Target, a bacterial DUF4406 domain-containing protein: MRVLDKLVYICHQYGGEDENKKRVTNLVKNLVQAYPNYCFLSPIHATGFFYHDISYERGMEHCLTLLDLCDEMWLFGNKSMSKGCMIEKDYCERYKIPVVDRGEYIE

Starting binder, a nanobody (VHH) of 115 residues: QVQLQESGGGLVQPGGSLRLSCAASGSSISGIAMGWYRQPPGKQREWVATIFSKGLPFYADSVKGRFAISRDNAKNTVYLQMNDLKPEDTAVYYCNADEGYGESWGQGTQVTVSS

Co-folded model of the target and the binder:
């Protein structure tokens, strides 16, 4: 049983850059207002603070473990996707997690 | 620090196959995520595939279903099996090791898909 209808994973580039974290912060603030029945999970905010403390693979393992808990992944991005987002997209397709392309948000 | 050397590139006709190898030396790859990137003529280097240290593979959309990445940790080697090759697969292919504190890259191997 869940209090909110969906848990949504935010797929957005990061690369350890504070500007990307800022962009996702603003994005999610808008999303929680637009979708009051949805919960949004930002892997950047959940795992980003140790991005430089562990290997890329271990960081991605944290993100994919969180993704496994989500009902779907929303893909935010420009024309070119980061490696991390491409890995997450491939993971979703392999394990049948719905991917919703939200390319209308451009940063 | 691991050193990487790619091999197996060449000229192939559309629909053909090639198997790229990436021999690692200096360090074991057994705990390291390994990958392949490619740089098409006049374009930026793009991600192709990654294989995690425990063998879980990931692919870019453009190669999914046609390419297979694998690793043989005993031989300290990573492979990229490329099937159903298309002209747009023409590129220099680079092996990559993500060591956590930095990345190591090979010199690249040319793959040309042309009639």
């Amino acid at each position: 049983m869940r209090v909110l209808d969906k848990l949504v994973y935010i797929c957005h580039q990061y690369g350890g850059e504070d500007e990307n974290k800022k962009r996702v912060t603003n994005l999610v603030k808008n999303l929680v207002q637009a979708y009051p029945n949805y919960c949004f999970l930002s892997p950047i905010h959940a795992t980003g603070f140790f991005y430089h403390d562990i290997s890329y693979e271990r960081g991605m393992e944290h993100c994919l473990t969180l993704l496994d808990l989500c009902d779907e992944m929303w893909l935010f991005g420009n024309k070119s996707m980061s490696k991390g987002c491409m890995i997450e997209k491939d993971y979703c397709e392999r394990y049948k997690i719905p991917v919703v392309d939200r390319g209308e948000y451009i940063e | 620090q691991v050193q990487l050397q790619e091999s197996g590139g060449g000229l192939v006709q559309p629909g053909g196959s090639l198997r790229l190898s990436c021999a690692a030396s200096g360090s074991s790859i057994s705990g390291i995520a390994m990958g392949w990137y490619r740089q098409p003529p006049g374009k930026q280097r793009e991600w192709v595939a990654t294989i995690f240290s425990k063998g879980l593979p990931f692919y870019a959309d453009s190669v999914k279903g046609r390419f297979a990445i694998s690793r043989d940790n005993a031989k300290n080697t990573v492979y990229l099996q490329m099937n159903d090759l298309k002209p747009e697969d023409t590129a220099v292919y680079y092996c990559n090791a993500d060591e956590g504190y930095g990345e190591s890259w090979g010199q690249g191997t040319q793959v040309t898909v042309s009639s």

The site was largely helical, with nonpolar target residues such as Leu64, Ile87 and Tyr91 lying among charged ones, including Glu57, Glu61, Lys83, Asp90 and Arg94. The nanobody met it with its three CDR loops and part of its framework. Numbering is sequential along each chain and follows no antibody scheme.

All structures and effects on binding were computed, not measured. Each trial modified the best design so far, called the parent sequence, and only improvements were carried forward.

## Trial 1: Ala33 and Gly100

The verdict on Ala33 to Gln in CDR1, with Gly100 to Thr in CDR3, was essentially unchanged predicted binding. Gln33 still touched target Glu57 but traded a backbone hydrogen bond there for a hydrogen bond to target Lys83, while Thr100 settled against target Ser55. Binder Phe52 shifted from target Met60 to Leu64, and binder Asp98 lost its packing with target Tyr56. Gains and losses may have cancelled.

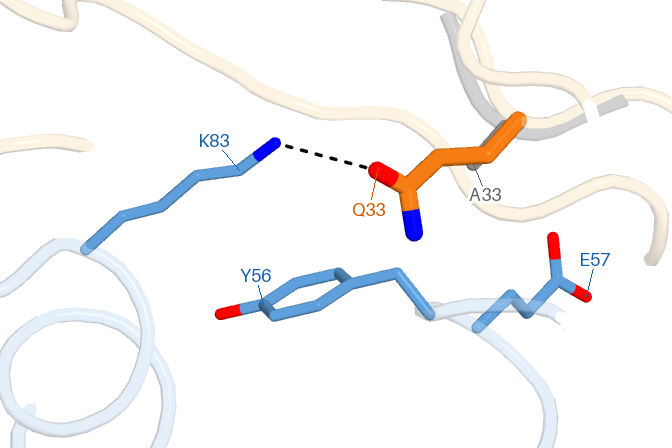
Ala33 to Gln, with the old side chain gray, the new one orange, and target Tyr56, Glu57 and Lys83 blue. Each close-up shows one of several predicted models, with close polar atoms joined by dashes; the discussion ignores those that don't recur across predictions.

## Trial 2: Phe58

The predicted effect of Phe58 to Leu in CDR2 was that binding became much weaker. The phenyl ring had rested against target Leu64, Ile87, Asp90 and Tyr91, whereas the variant could not be placed reliably. Leucine is also hydrophobic, so the ring's size and flat shape probably mattered.

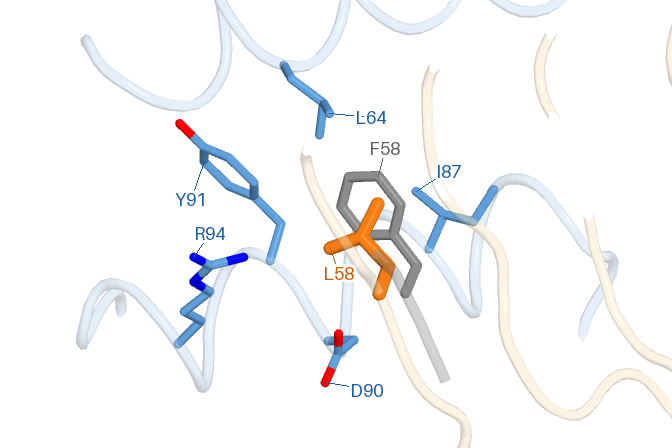
Phe58 to Leu, with target Leu64, Ile87, Asp90, Tyr91 and Arg94.

## Trial 3: Phe52

The Phe52 to Leu variant, altered in CDR2, was built from the parent sequence and was the weaker binder in the prediction. Phenylalanine had spanned target Glu57, Met60 and Glu61, but leucine reached only Glu57. A broad ring can cover both methionine and the methylene groups of glutamate, which may explain the preference.

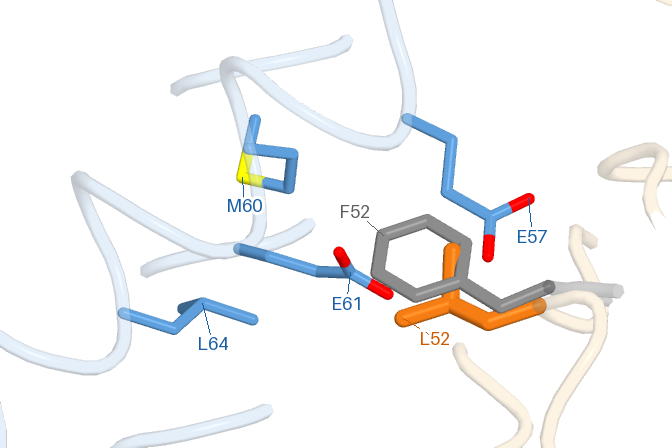
Phe52 to Leu, with target Glu57, Met60, Glu61 and Leu64.

## Trial 4: Lys54, Pro57, Gly100 and Tyr101

Judged against the parent sequence, Lys54 to Arg and Pro57 to Tyr in CDR2, with Gly100 to Leu and Tyr101 to Trp in CDR3, conferred improved predicted binding. All four were carried forward.

Lys54 had only grazed target Glu57, whereas Arg54 formed a salt bridge with target Glu61. Tyr57 kept the backbone hydrogen bond to target Arg94 and added packing against it. Leu100 reached target Ile54, where glycine had offered little contact. Neither residue at binder position 101 engaged the target steadily, and binder Phe58 lost contact with target Asp90. The new charge pair and larger contact surface plausibly helped, but no single mutation could be credited.

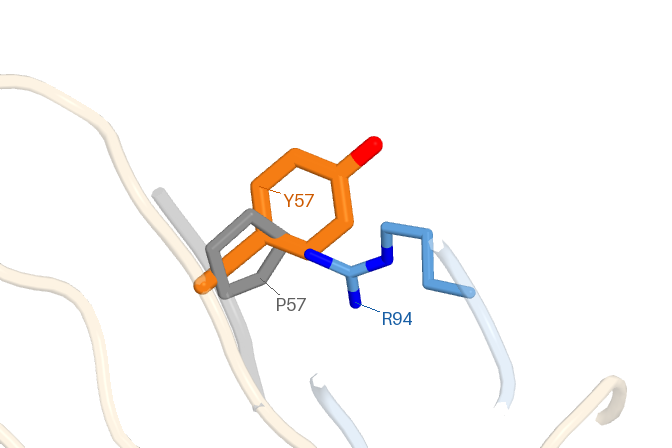
Pro57 to Tyr beside target Arg94.

## Trial 5: Phe52, Leu56, Tyr57 and Tyr59

For the CDR2 mutations Phe52 to Leu, Leu56 to Val, Tyr57 to Leu and Tyr59 to Phe, the verdict was greatly reduced predicted binding. In the parent sequence, Phe52 had covered target Glu57, Met60 and Glu61, and Leu56 had brushed target Tyr95. The two tyrosines had made backbone hydrogen bonds to target Arg94 and Asp90. The variant gave no dependable structure, leaving the cause unresolved, although Leu52 had already been unfavorable alone.

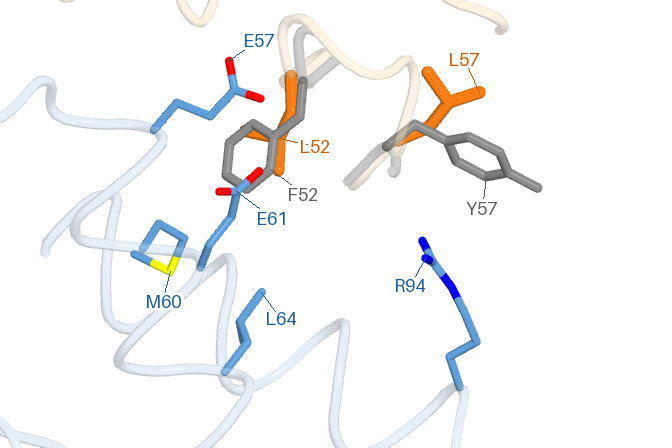
Phe52 to Leu and Tyr57 to Leu, with target Glu57, Met60, Glu61, Leu64 and Arg94.

## Trial 6: Asp98 and Leu100

The expected effect of Asp98 to Val and Leu100 to Ile, both in CDR3, was weaker binding. Valine, like aspartate, only skimmed target Tyr56 and Lys83. Isoleucine preserved the contact with target Ile54 and added Ser55. These contacts did not explain the decline.

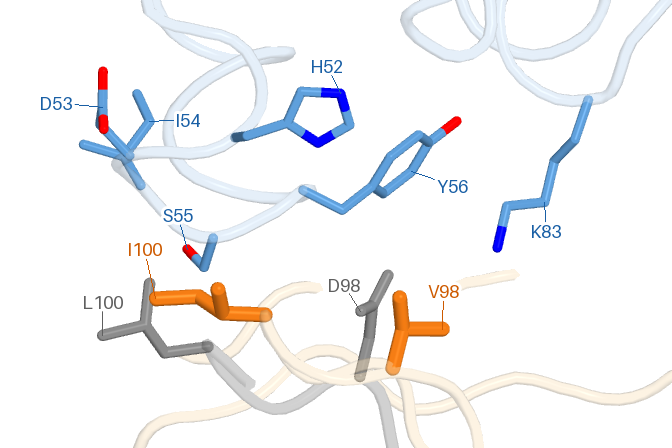
Asp98 to Val and Leu100 to Ile, with target His52 through Tyr56 and Lys83.

## Trial 7: Tyr57 and Phe58

A variant with Tyr57 to Val and Phe58 to Ile was built from the parent sequence and was predicted to be a far weaker binder. Tyr57 had lain against target Arg94, and Phe58 against target Leu64, Ile87 and Tyr91. The new complex was too uncertain to interpret, but smaller, β-branched side chains were presumably poor substitutes for one or both CDR2 rings.

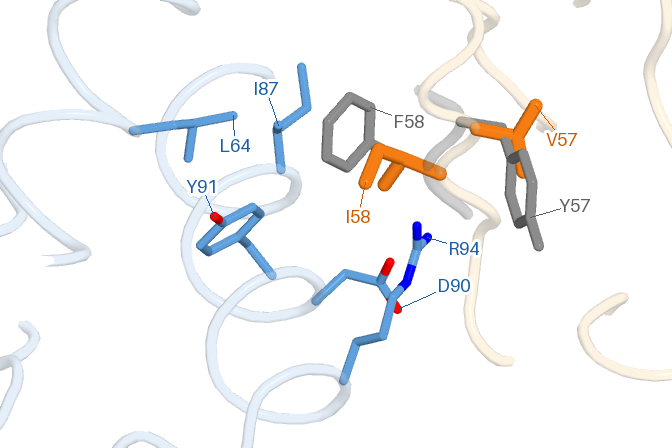
Tyr57 to Val and Phe58 to Ile, with target Leu64, Ile87, Asp90, Tyr91 and Arg94.

## Trial 8: Phe58 and Tyr59

Compared with the parent sequence, Phe58 to Tyr and Tyr59 to Ile in CDR2 conferred sharply diminished computed binding. Tyr58 kept the ring's partners and added target Asp90, and binder Asp98 gained a salt bridge to target Lys83. Ile59, however, lost the backbone hydrogen bond to Asp90. Either that loss or the cost of placing a hydroxyl in a nonpolar patch could have outweighed the added contacts.

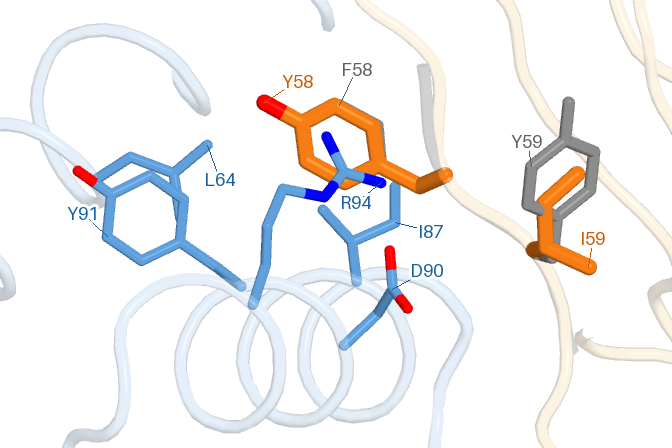
Phe58 to Tyr and Tyr59 to Ile, with target Leu64, Ile87, Asp90, Tyr91 and Arg94.

## Trial 9: Ile32

The verdict on Ile32 to Ala in CDR1 was little change in predicted binding, and the parent sequence stood. Both residues made only glancing contact with target Glu57, so shortening the side chain apparently removed little from the interface.

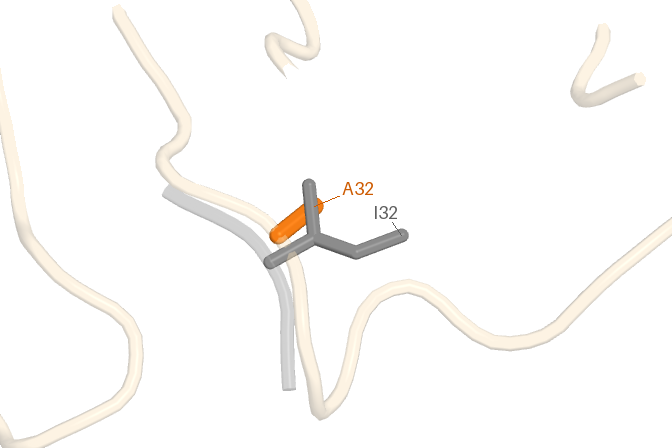
Ile32 to Ala, with no target residue near enough to be drawn.

## Trial 10: Leu100

The modelled effect of Leu100 to Thr was that binding became neither appreciably stronger nor weaker. Leucine's contact with target Ile54 gave way to threonine's with target Ser55. The exchange at this CDR3 position seemed an even one, and leucine was retained.

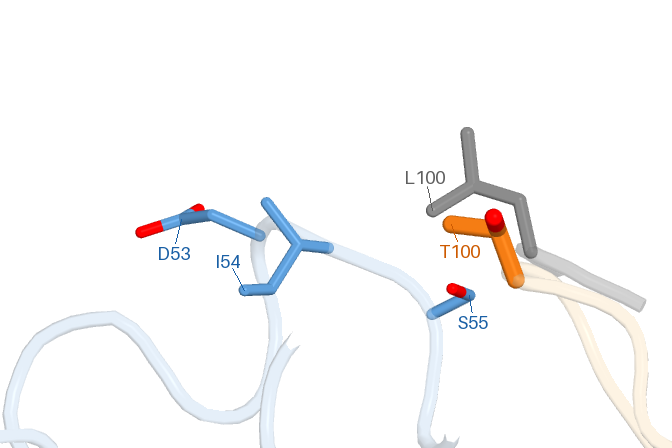
Leu100 to Thr, with target Asp53, Ile54 and Ser55.

## Trial 11: Phe52 and Leu56

Built from the parent sequence, the CDR2 variant carrying Phe52 to Leu and Leu56 to Phe was predicted to be much the weaker binder. Leu52 again kept target Glu57 while losing Met60 and Glu61. Phe56 scarcely reached target Tyr95, just as leucine had, so the new ring appeared to offer no compensation for the one removed.

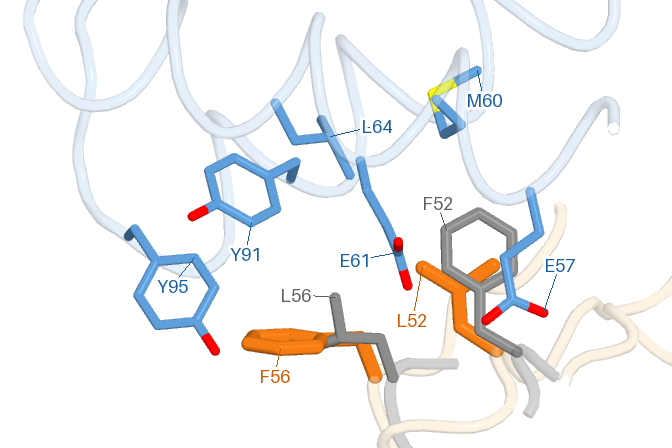
Phe52 to Leu and Leu56 to Phe, with target Glu57, Met60, Glu61, Leu64, Tyr91 and Tyr95.

## Trial 12: Phe58

Judged against the parent sequence, Phe58 to Ile conferred greatly diminished predicted binding. Without the ring against target Leu64, Ile87 and Tyr91, no trustworthy arrangement of the complex emerged. This mutation alone could therefore have accounted for the loss in trial 7, which left the effect of Val57 unknown.

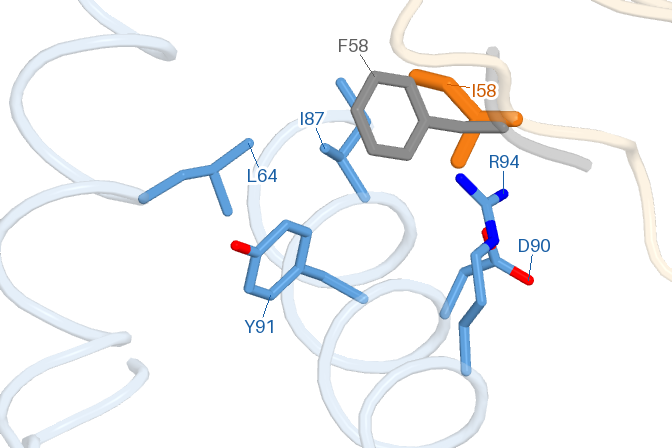
Phe58 to Ile, with target Leu64, Ile87, Asp90, Tyr91 and Arg94.

## Trial 13: Phe58

The verdict on Phe58 to Ala was severely reduced computed binding. Alanine touched target Ile87 and Asp90 but no longer reached Leu64 or Tyr91. Binder Phe52 also lost target Glu61, and binder Tyr59 lost its backbone hydrogen bond to Asp90. The ring thus seemed to help seat neighboring parts of CDR2 as well as filling its own patch.

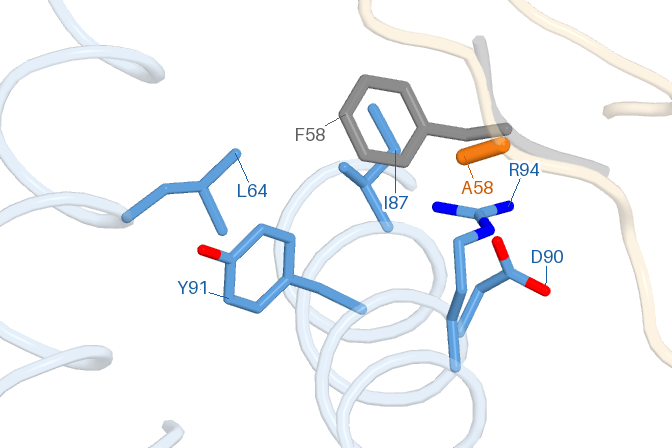
Phe58 to Ala, with target Leu64, Ile87, Asp90, Tyr91 and Arg94.

## Trial 14: Ile32

The expected effect of Ile32 to Tyr was that binding stayed about the same, and the mutation was not kept. Tyrosine, like isoleucine, hardly met target Glu57. With both smaller and larger residues tolerated, this CDR1 side chain appeared peripheral to recognition.

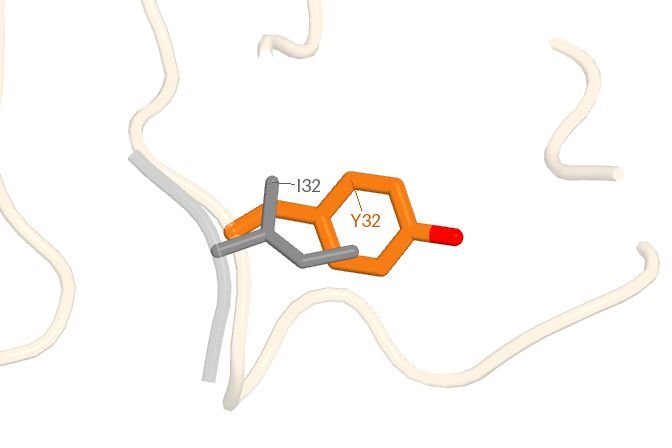
Ile32 to Tyr, with no target residue within drawing range.

## Trial 15: Ser53 and Tyr57

The variant combining Ser53 to Ile and Tyr57 to Phe in CDR2 was modelled as a weaker binder than the parent sequence. Ile53 kept the backbone hydrogen bond to target Glu57 but replaced serine's side-chain bond with simple packing, and binder Ala33 lost its backbone bond to the same glutamate. Phe57 preserved both interactions with target Arg94. Poorer hydrogen bonding around the carboxylate was the likelier cause, although neither mutation was tested alone.

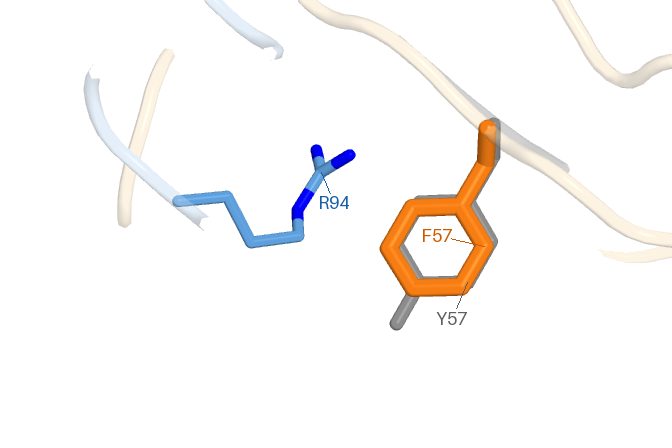
Tyr57 to Phe beside target Arg94.

## Trial 16: Ile32 and Ala33

Relative to the parent sequence, Ile32 to Ala and Ala33 to Glu in CDR1 conferred improved predicted binding, and both were carried forward. Glu33 gave up alanine's packing against target Glu57 but kept the backbone hydrogen bond and added a salt bridge to target Lys83. Ala32 remained marginal and had been neutral alone in trial 9, so the gain probably came from glutamate and its complementary charge.

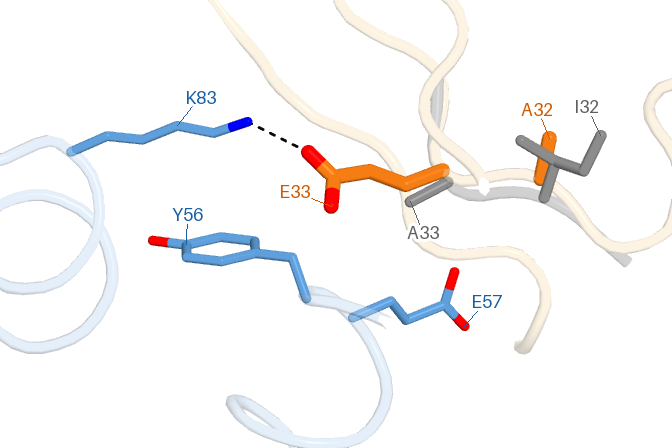
Ile32 to Ala and Ala33 to Glu, with target Tyr56, Glu57 and Lys83.

## Trial 17: Thr50

The verdict on Thr50 to Leu in CDR2 was greatly reduced predicted binding. Threonine had lightly touched target Lys83, and leucine added only faint contacts with target Tyr56 and Ile87. Meanwhile, binder Glu33 lost its backbone bond to target Glu57, and binder Arg54 came near the like charge of target Arg58. The bulkier residue may have disturbed the fit of the surrounding loops.

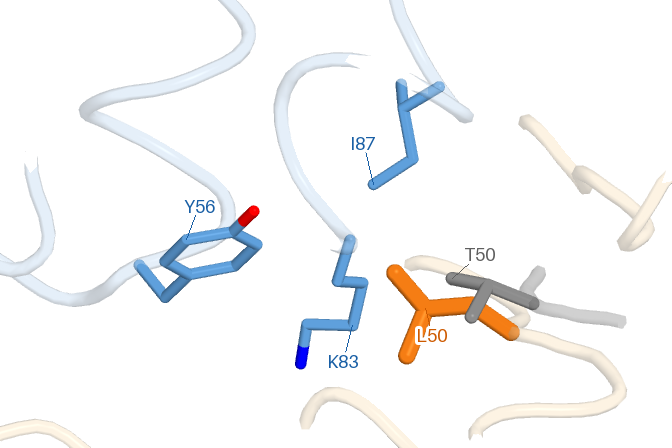
Thr50 to Leu, with target Tyr56, Lys83 and Ile87.

## Trial 18: Glu33, Arg54, Tyr57 and Asp98

The computed effect of Glu33 to Gln, Arg54 to Lys, Tyr57 to Pro and Asp98 to Asn, spread over all three CDRs, was far weaker binding. Glu33 and Arg54 had formed salt bridges with target Lys83 and Glu61, Tyr57 had leaned on target Arg94, and Asp98 had grazed target Tyr56. The variant's placement was unreliable, so the loss of several interactions together was only a plausible explanation.

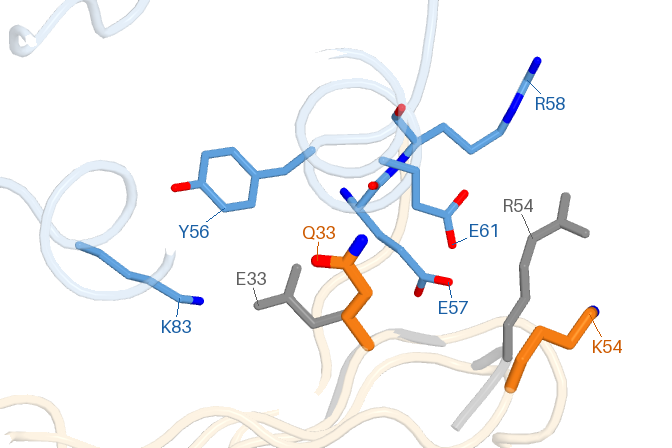
Glu33 to Gln and Arg54 to Lys, laid onto the pose of the parent sequence, with target Tyr56, Glu57, Arg58, Glu61 and Lys83.

## Trial 19: Gly102

The Gly102 to Arg variant, altered in CDR3, was built from the parent sequence, was predicted to be the stronger binder, and was kept. Neither residue made a lasting contact with the target. Elsewhere, binder Thr50 settled against target Lys83, binder Glu33 pressed against target Glu57 despite their like charges, and binder Leu100 left target Ile54. An indirect effect on loop conformation was possible, but the contacts gave no clear explanation.

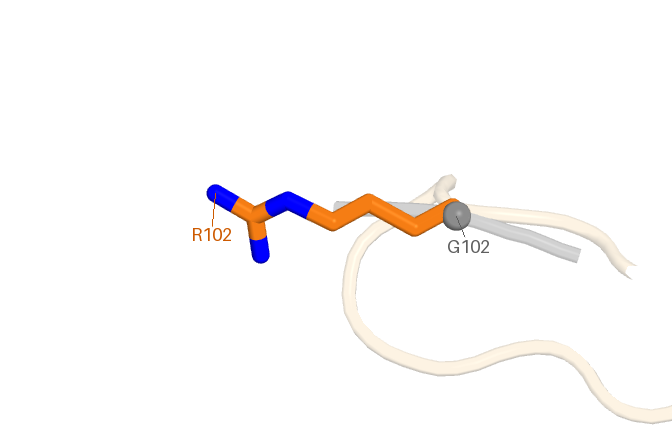
Gly102 to Arg, with no target residue close enough to show.

## The resulting design

The best design came from trial 19 and was predicted to bind far better than the starting nanobody. It had acquired Ala32, Glu33, Arg54, Tyr57, Leu100, Trp101 and Arg102.

Final sequence: QVQLQESGGGLVQPGGSLRLSCAASGSSISGAEMGWYRQPPGKQREWVATIFSRGLYFYADSVKGRFAISRDNAKNTVYLQMNDLKPEDTAVYYCNADELWRESWGQGTQVTVSS

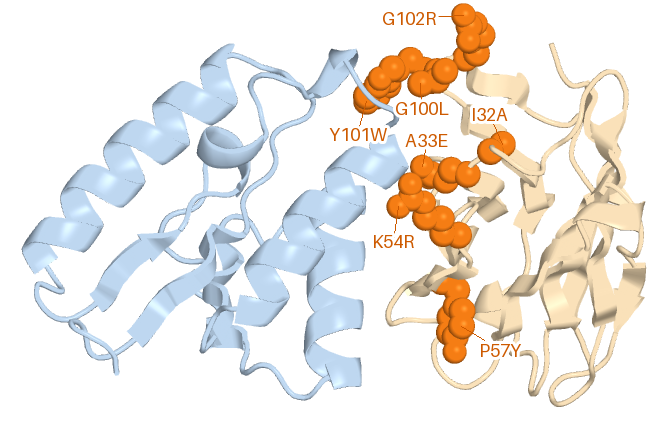
The final complex, with the target pale blue, the binder pale orange and the side chains that differ from the start as orange spheres.

The predictions favored an interface built around two binder phenylalanines: Phe58 against target Leu64, Ile87 and Tyr91, and Phe52 across target Glu57, Met60 and Glu61. Around them, they favored glutamate at binder position 33, paired with target Lys83. Support for Ser53 facing target Glu57, Arg54 facing Glu61, Tyr57 against Arg94 and Tyr59 with its backbone bond to Asp90 came only from combined mutations.

The framework supplied contacts that were never varied: binder Tyr37 bonded to target Lys83, Trp47 covered target Lys83, Met86 and Ile87, Asp61 paired with target Lys89, and Lys64 with target Asp90 and Glu93. In the final CDR3, Leu100 met target Ser55, while Trp101 lay against target Tyr51, His52 and Tyr56 and bonded to the backbone of Ile54. Arg102 was favored without steady contact, and binder positions 32 and 100 tolerated some variety.

The changes to avoid, by these predictions, were leucine at binder position 50 or 52, aliphatic replacements for Phe58, and combinations that gave up hydrogen bonds to target Glu57 or Asp90, none of which brought an improvement.